# A binder on the sheet edge and histidine patch of a bacterial pterin synthase

Which surface does this binder cover? The target is 6-carboxy-5,6,7,8-tetrahydropterin synthase from bacteria, a member of an enzyme family known for its part in making queuosine, a modified tRNA base. The binder is a 63-residue miniprotein. Every structure and every binding effect described here comes from computer prediction; nothing was measured.

Target sequence: MYKVTKEISFCYGHRLMHHAGKCRHLHGHSARAAITIAADELDRQGMVCDFSDIDAAARQLIDEQFDHNMLLHRDDPALPWLRQNNERHLVLDEHPTAEALAKMIYRHMQAQGYRVVQVAIWETATAHASYSE

Starting binder sequence: GRRVVVEPSSRTPAARRVERELQRAARGLRSEEGVARIMFLAMRLVSDRLRGSGVSFIVRLVR

Computed backbone of the complex, before any changes:
């Protein structure tokens, strides 16, 4: 089994409304998504797939919905004023955790036809959350 | 009255420079709209200057 990983940098703002610590306040991250794809056999060019194809497919979701965006749970009291001010935001039915973002990217890449092994979200240089099935 | 505050958390000179710029931009802001404006400015500056760095930033409205 061959595997490749493509990292994609993005930034986002969010909060975890029920967090006991600082994460309950609006905050943001200069983050990286690490997307791992597998194949049992290489293609004609000796690759699992082209890194640029992974990048383009992932950015369909990341650039459109996460990057430079405010990610908020549907019950967040910040939503009325974001709407009133026409500020970018994404409403999630789950709390907008790194775990939730990892799963969304995983499912998006899977729907694009990739054999996805794992998606990891590095919110900081030293911490990540990941999703696998 | 309430005011918008950018919390200090930066570890590198480049990140501290961005943080100080955000703190200056937050001066005089007193509303949730002010918090959002600083959050979006932060995302832009971090993307332009600190891409992929793992820097976090917190913007609060304090009493």
């Amino acid at each position: 089994m061959y595997k490749v990983t493509k990292e994609i940098s993005f930034c986002y703002g969010h909060r975890l409304m029920h967090h006991a610590g600082k994460c309950r306040h609006l905050h943001g991250h200069s983050a990286r998504a690490a997307i791992t794809i597998a194949a049992d056999e290489l293609d004609r060019q000796g690759m699992v797939c082209d890194f640029s194809d992974i990048d383009a497919a992932a950015r369909q979701l990341i650039d459109e919905q996460f990057d430079h965006n405010m990610l908020l749970h549907r019950d967040d009291p910040a939503l009325p004023w974001l709407r009133q001010n026409n500020e970018r935001h994404l409403v999630l039915d789950e709390h907008p955790t790194a775990e939730a973002l990892a799963k969304m990217i995983y499912r998006h890449m899977q729907a694009q036809g990739y054999r996805v092994v794992q998606v990891a979200i590095w919110e900081t240089a030293t911490a990540h959350a990941s999703y696998s099935e | 009255g309430r005011r918008v505050v950018v919390e200090p958390s930066s570890r590198t000179p480049a990140a501290r420079r961005v943080e100080r710029e955000l703190q200056r931009a937050a001066r005089g802001l007193r509303s949730e709209e002010g918090v959002a404006r600083i959050m979006f400015l932060a995302m832009r500056l971090v993307s332009d200057r600190l891409r992929g760095s793992g820097v976090s930033f917190i913007v609060r409205l304090v009493r």

The covered surface has two halves. One is an exposed strand edge on the target, His27 to Ser30, which the binder's second strand (Gly54 to Arg60) extends by backbone pairing. The other is a mostly nonpolar and aromatic patch around the target's His68, Met70 and Trp81, which the binder's second helix lies across. A short binder loop, Leu50 to Ser53, joins the two and sits against the target's Ser30. Each round mutates the working design, meaning the best one so far, and is compared with it.

## The loop beside Ser30

Should I prioritize glycine 52 to glutamine when choosing which binders to make? Gly52 sits in the binder's loop, where its backbone hydrogen-bonds to the target's Ser30. There is no particular reason to: predicted binding is about the same, and the working design stays as it is. Gln52 keeps that backbone bond, while the neighbouring Leu50 and Ser53 lose theirs to Ser30 and the binder's Phe57 gains contact with Cys11. The mixed changes may roughly cancel, and the new side chain makes no clear contact of its own.

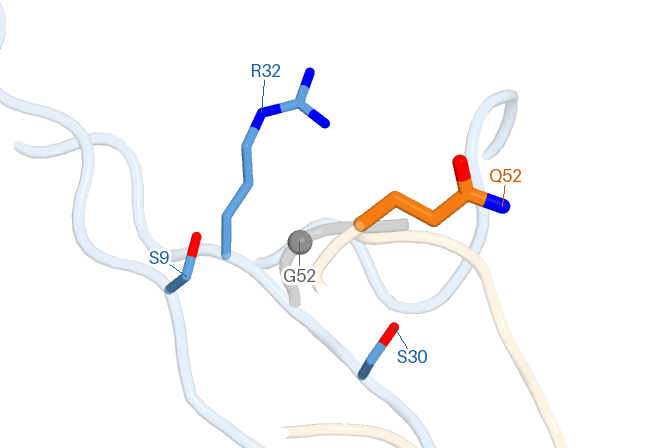
Glycine 52 to glutamine, with the target's Ser9, Ser30 and Arg32; the old side chain is gray, the new one orange and the target's residues blue. Only one of the repeated predictions is pictured each time, with dashes for its possible hydrogen bonds; the description keeps to bonds found in a majority of the models.

## The paired strand and the far end of the helix

Is complex formation with the target favoured or disfavoured by phenylalanine 57 to serine together with arginine 60 to leucine? Both residues are on the binder's strand. Phe57 pairs through its backbone with the target's Gly28 and covers it with its ring, while Arg60 lies against His25. Disfavoured, and by a large margin, according to the prediction, so neither mutation is kept. The model no longer places the binder reliably, so there are no new contacts to read. Losing the large nonpolar ring at 57 is a plausible cause, but the pair can't be separated here.

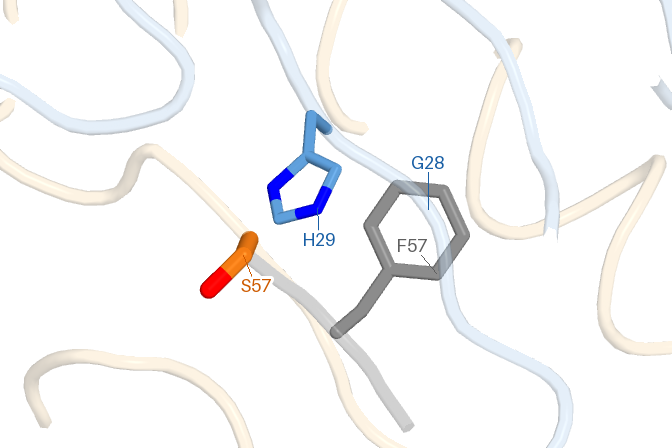
Phenylalanine 57 to serine, beside the target's Gly28 and His29.

Can you tell me, please, whether binding to the target gets worse or better with the variant carrying phenylalanine 40 to glutamine and valine 59 to leucine? Phe40, on the helix, rests against the target's Met70, Glu87 and Arg88. Val59, on the strand, pairs through its backbone with Leu26. Worse, most likely, and the working design is unchanged. Here too the predicted placement is unreliable. Glutamine is polar and would cover Met70 less well than a ring, which may contribute, though the share due to Leu59 is unknown.

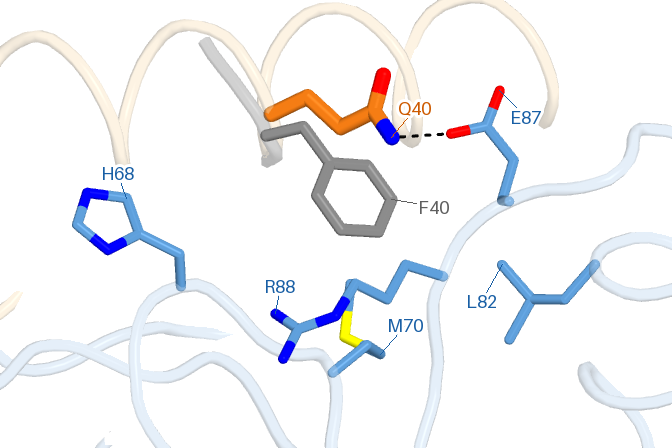
Phenylalanine 40 to glutamine, with the target's His68, Met70, Leu82, Glu87 and Arg88.

## The strand position facing Lys22 and His27

Rate isoleucine 58 to phenylalanine as positive, negative, or null for affinity. Ile58, on the binder's strand, packs against the target's Lys22 and His27. Positive, most likely: predicted binding improves, and Phe58 joins the working design. The new ring touches the same two residues, and the neighbouring Phe57 now reaches His29 as well. A larger, aromatic side chain probably covers Lys22 and His27 more fully than isoleucine does.

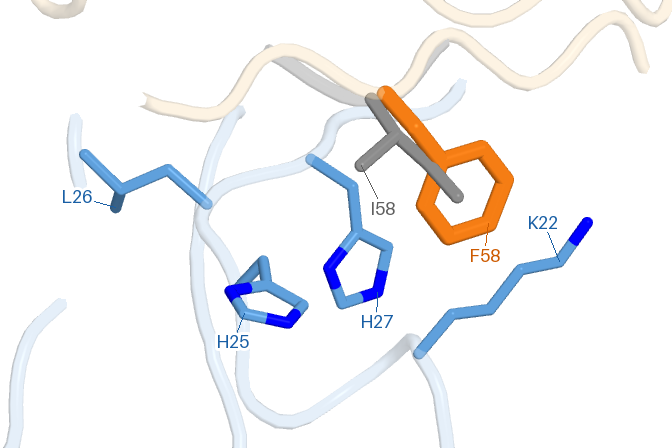
Isoleucine 58 to phenylalanine, with the target's Lys22, His25, Leu26 and His27.

Would phenylalanine 58 to tryptophan hurt how this binder sticks to the target? Phe58 is the ring just introduced against Lys22 and His27. No, likely no real effect; the prediction is about level, and phenylalanine stays. Trp58 holds on to both target residues, while the binder's Arg51, in the loop, loses its contact with Ser9. Both side chains are large, nonpolar and aromatic, which probably explains why they perform alike.

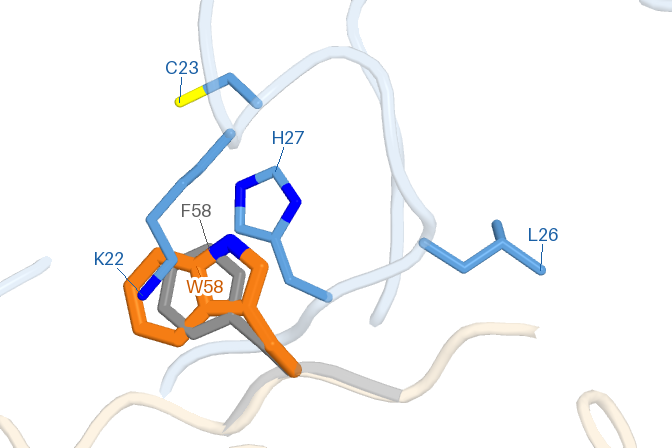
Phenylalanine 58 to tryptophan, with the target's Lys22, Cys23, Leu26 and His27.

Does combining leucine 50 to tryptophan with phenylalanine 58 to histidine weaken binding? Leu50 is in the loop and contributes a backbone hydrogen bond to the target's Ser30; Phe58 covers Lys22 and His27. Yes, it does, and the predicted loss is large, so the working design stands. Trp50 keeps the backbone bond, but His58 touches only His27 and gives up Lys22. Histidine is smaller and more polar than phenylalanine, so poorer cover there is a likely part of the loss. What Trp50 adds to it is unresolved.

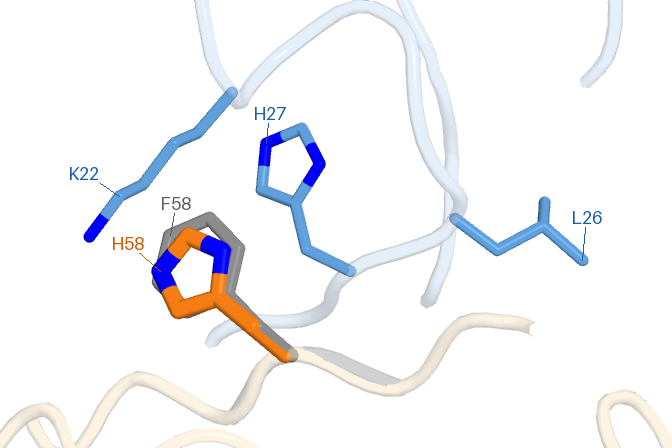
Phenylalanine 58 to histidine, with the target's Lys22, Leu26 and His27.

Should I prioritize serine 53 to proline plus phenylalanine 58 to isoleucine when choosing which binders to make? Ser53, in the loop, hydrogen-bonds through its backbone to the target's Ser30, and the second mutation restores the starting residue at 58. No, deprioritize it; predicted binding falls far, and both mutations are dropped. Pro53 leans on Ala31 and Arg32 instead, and Ile58 still meets Lys22 and His27. Gly54 and Val55 show new backbone bonds to Ser30, but Leu50 loses its own, and Val46 and Arg51 lose their packing. Going back to isoleucine should cost something by itself, and proline, which has no backbone N–H to offer, may well add to that.

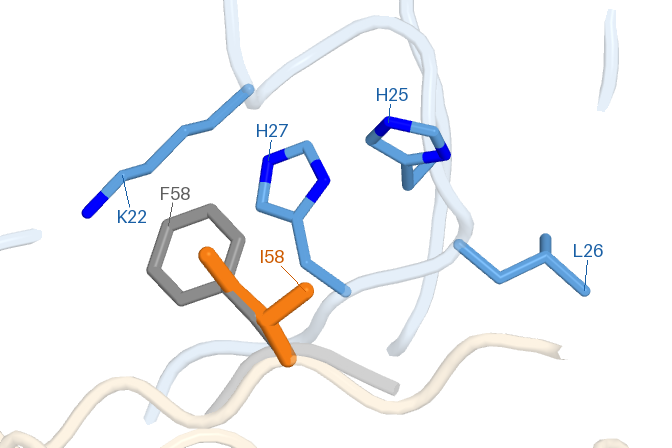
Phenylalanine 58 to isoleucine, with the target's Lys22, His25, Leu26 and His27.

Is complex formation with the target favoured or disfavoured by valine 46 to leucine together with valine 55 to serine? Val46, on the helix, packs against the target's Ser30, and Val55, on the strand, pairs with the same residue through its backbone. Disfavoured, the model suggests, and the working design holds. Leu46 reaches His29 as well as Ser30, Ser55 keeps its pairing, and Phe58 picks up Cys23, yet Phe57 loses His29. That lost ring contact may matter, but the contacts don't settle which mutation is responsible.

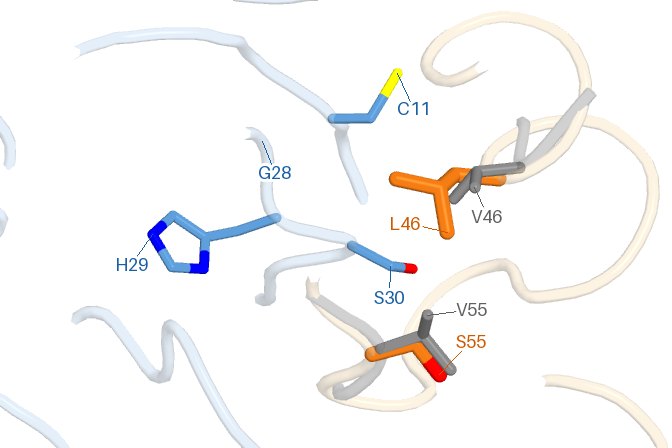
Valine 55 to serine and valine 46 to leucine, with the target's Cys11, Gly28, His29 and Ser30.

Can you tell me, please, whether binding to the target gets worse or better with the phenylalanine 58 to threonine variant? Phe58 still covers Lys22 and His27. Worse, most likely, so phenylalanine remains. Thr58 touches His27 but not Lys22, and Phe57 trades His29 for Cys11. Small new contacts from Glu33 to Trp81 and from Val46 to Cys11 evidently don't make up for this. Threonine is probably too small and too polar to cover both residues.

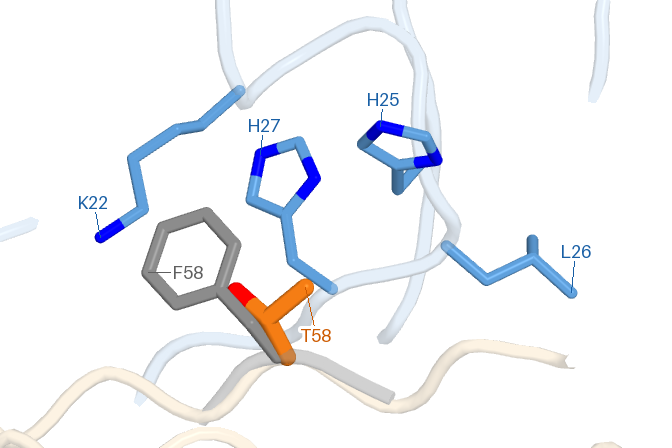
Phenylalanine 58 to threonine, with the target's Lys22, His25, Leu26 and His27.

## The centre, where helix and strand meet the target

Rate methionine 39 to arginine with glycine 54 to glutamine as positive, negative, or null for affinity. Met39, on the helix, is packed among the target's Leu26, His27 and Met70, and Gly54 starts the strand by pairing with Ser30, backbone to backbone. Negative, most likely, and strongly so; the working design is kept. The predicted pose is too uncertain to give contacts. Putting a positive charge where a nonpolar side chain met Leu26 and Met70 is a likely problem, though Gln54 could share the blame.

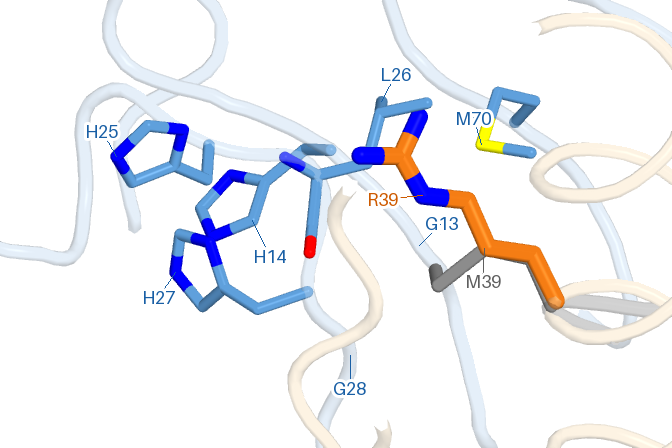
Methionine 39 to arginine, laid onto the earlier design's pose, with the target's Gly13, His14, His25, Leu26, His27, Gly28 and Met70.

Would phenylalanine 57 to asparagine hurt how this binder sticks to the target? Phe57 pairs with Gly28 through its backbone and lays its ring over Gly28 and His29. Yes, it's predicted to hurt, and badly, so phenylalanine is retained. No dependable placement of the binder survives. This mutation stands alone, so the drop belongs to position 57. A small polar side chain probably can't replace the ring's nonpolar cover.

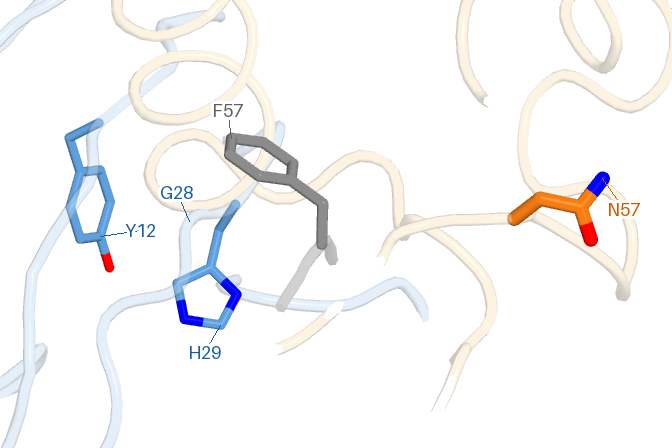
Phenylalanine 57 to asparagine, laid onto the earlier design's pose, with the target's Tyr12, Gly28 and His29.

## The helix beside Trp81 and His68

Does swapping charges, with glutamate 32 to arginine and arginine 44 to glutamate, weaken binding? Both are on the binder's helix: Glu32 packs on the target's Trp81, and Arg44 only grazes His68. No, the prediction strengthens it, and both mutations enter the working design. Arg32 still packs on Trp81, and Glu44 still makes only slight contact with His68. Since the contacts are essentially the same, they don't explain the gain, and neither mutation can claim it alone.

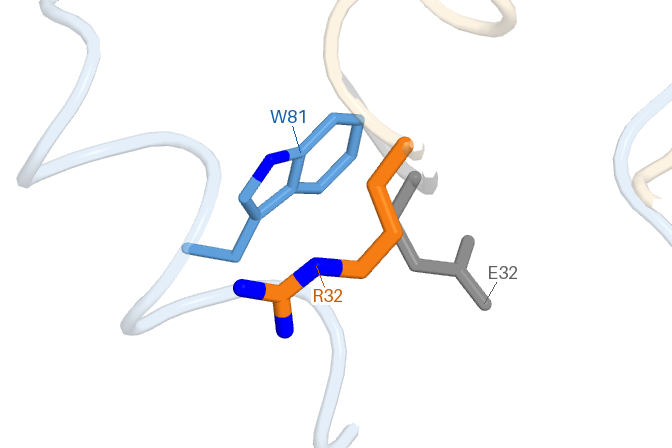
Glutamate 32 to arginine, with the target's Trp81.

Should I prioritize glutamate 44 to histidine plus phenylalanine 57 to serine when choosing which binders to make? Glu44 lies at the margin near His68, while Phe57 holds its place over Gly28 and His29. No, deprioritize it; predicted binding drops far, and neither is adopted. Once more the model finds no trustworthy placement. Loss of the ring at 57 is the likelier cause, since asparagine alone did similar harm there, but the effect of His44 remains untested by itself.

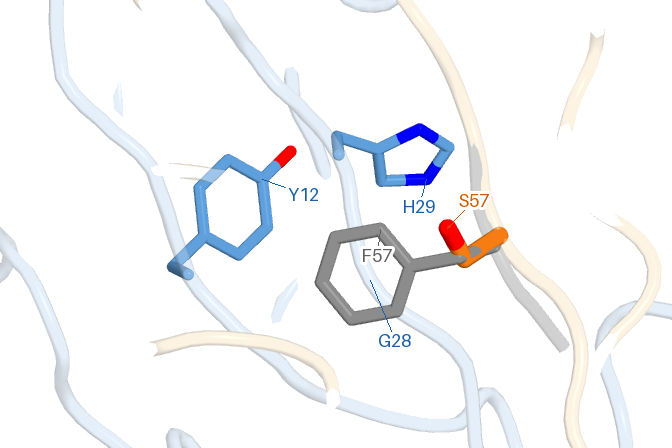
Phenylalanine 57 to serine, with the target's Tyr12, Gly28 and His29.

## The loop, the strand's end and the Met70 patch

Is complex formation with the target favoured or disfavoured by arginine 51 to tyrosine together with arginine 60 to leucine? Arg51, in the loop, packs on the target's Ser9, and Arg60, near the strand's end, packs on His25. Disfavoured, with a large predicted loss, so both arginines stay. Tyr51 keeps Ser9 and adds a side-chain hydrogen bond to its backbone, and the binder's Glu7 forms a salt bridge with Lys22. Leu60, however, has no steady contact, and neighbouring Val59 loses its backbone pairing with Leu26. That weakened strand end may be the reason, although the pair leaves it open.

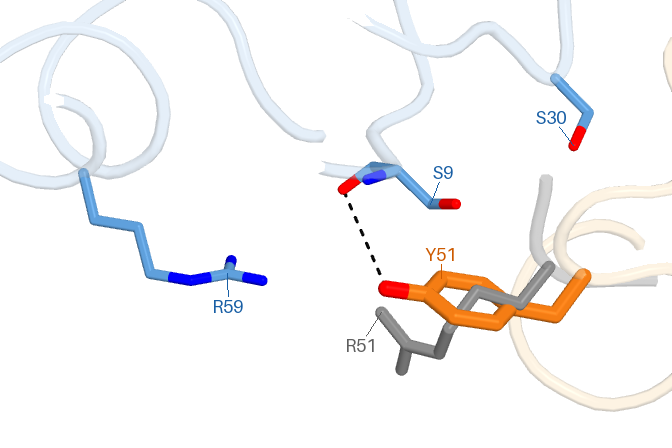
Arginine 51 to tyrosine, with the target's Ser9, Ser30 and Arg59.

Can you tell me, please, whether binding to the target gets worse or better with the phenylalanine 40 to tryptophan variant? Phe40, on the helix, packs against Met70, Glu87 and Arg88. Worse, most likely, and phenylalanine stays. Trp40 actually gains contacts, packing on His68, Asn69, Met70 and Arg88 and hydrogen-bonding to Glu87, while Phe57 loses His29. The contact list doesn't account for the drop; the extra bulk may fit at a cost elsewhere.

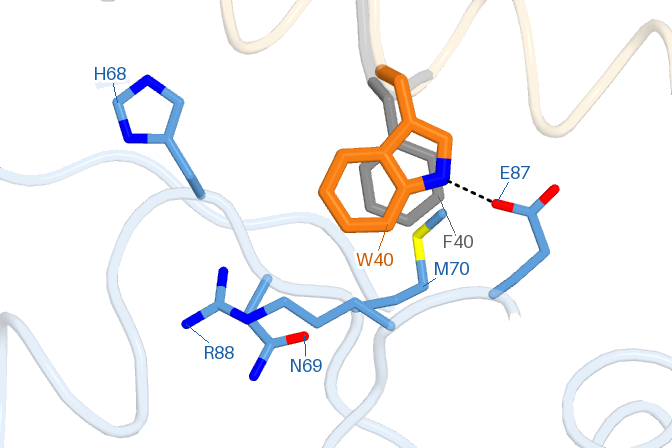
Phenylalanine 40 to tryptophan, with the target's His68, Asn69, Met70, Glu87 and Arg88.

Rate glutamate 33 to lysine with alanine 36 to leucine as positive, negative, or null for affinity. On the helix, Glu33 hydrogen-bonds to and packs on the target's Asn85, and Ala36 touches Trp81 and Glu87. Positive, most likely, and both mutations are carried forward. Lys33 still packs on Asn85 without the hydrogen bond, Leu36 packs on Trp81 and Leu82, and Met43 now reaches Met70. Leucine's larger nonpolar surface probably suits Trp81 and Leu82, but the two mutations are not separated.

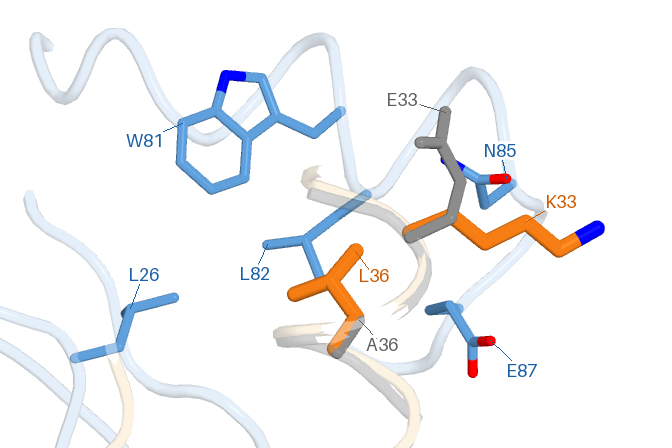
Alanine 36 to leucine and glutamate 33 to lysine, with the target's Leu26, Trp81, Leu82, Asn85 and Glu87.

## What this target wants from a binder

Which design comes out best? The one from the last round, carrying Arg32, Lys33, Leu36, Glu44 and Phe58, is predicted to bind far better than the start.

Final binder sequence: GRRVVVEPSSRTPAARRVERELQRAARGLRSRKGVLRIMFLAMELVSDRLRGSGVSFFVRLVR

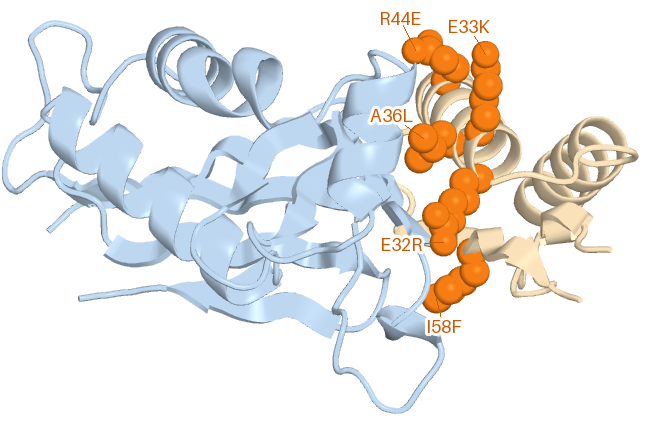
The whole final complex, with the target in pale blue, the binder in pale orange and the side chains that differ from the start as orange spheres.

What carries the interface? On the strand, the predictions favor phenylalanine at 57, over Gly28 and His29; asparagine alone is very costly, and both pairs containing serine fare as badly. At 58, facing Lys22 and His27, they favor a large nonpolar aromatic: phenylalanine beats isoleucine, tryptophan matches it, threonine is worse, and histidine appears only in a failing pair.

What does the helix need? Phenylalanine at 40 is favored over tryptophan, so more contacts don't guarantee a better prediction, and glutamine also loses, though in a pair. Met39 looks best left nonpolar, with the doubt that arginine was tried only beside another mutation. Near Trp81, Leu82 and Asn85, the combination of Arg32, Lys33 and Leu36 is favored, but the gains came in pairs, one of which included Glu44, so no single residue has earned the credit.

What should be avoided? The predictions speak against small or polar replacements for the strand's two rings. They also advise caution with proline at 53 and leucine at 60, which appear only in pairs that lose heavily. The loop is not rigid in its demands, since glutamine at 52 is tolerated while its backbone still bonds to Ser30.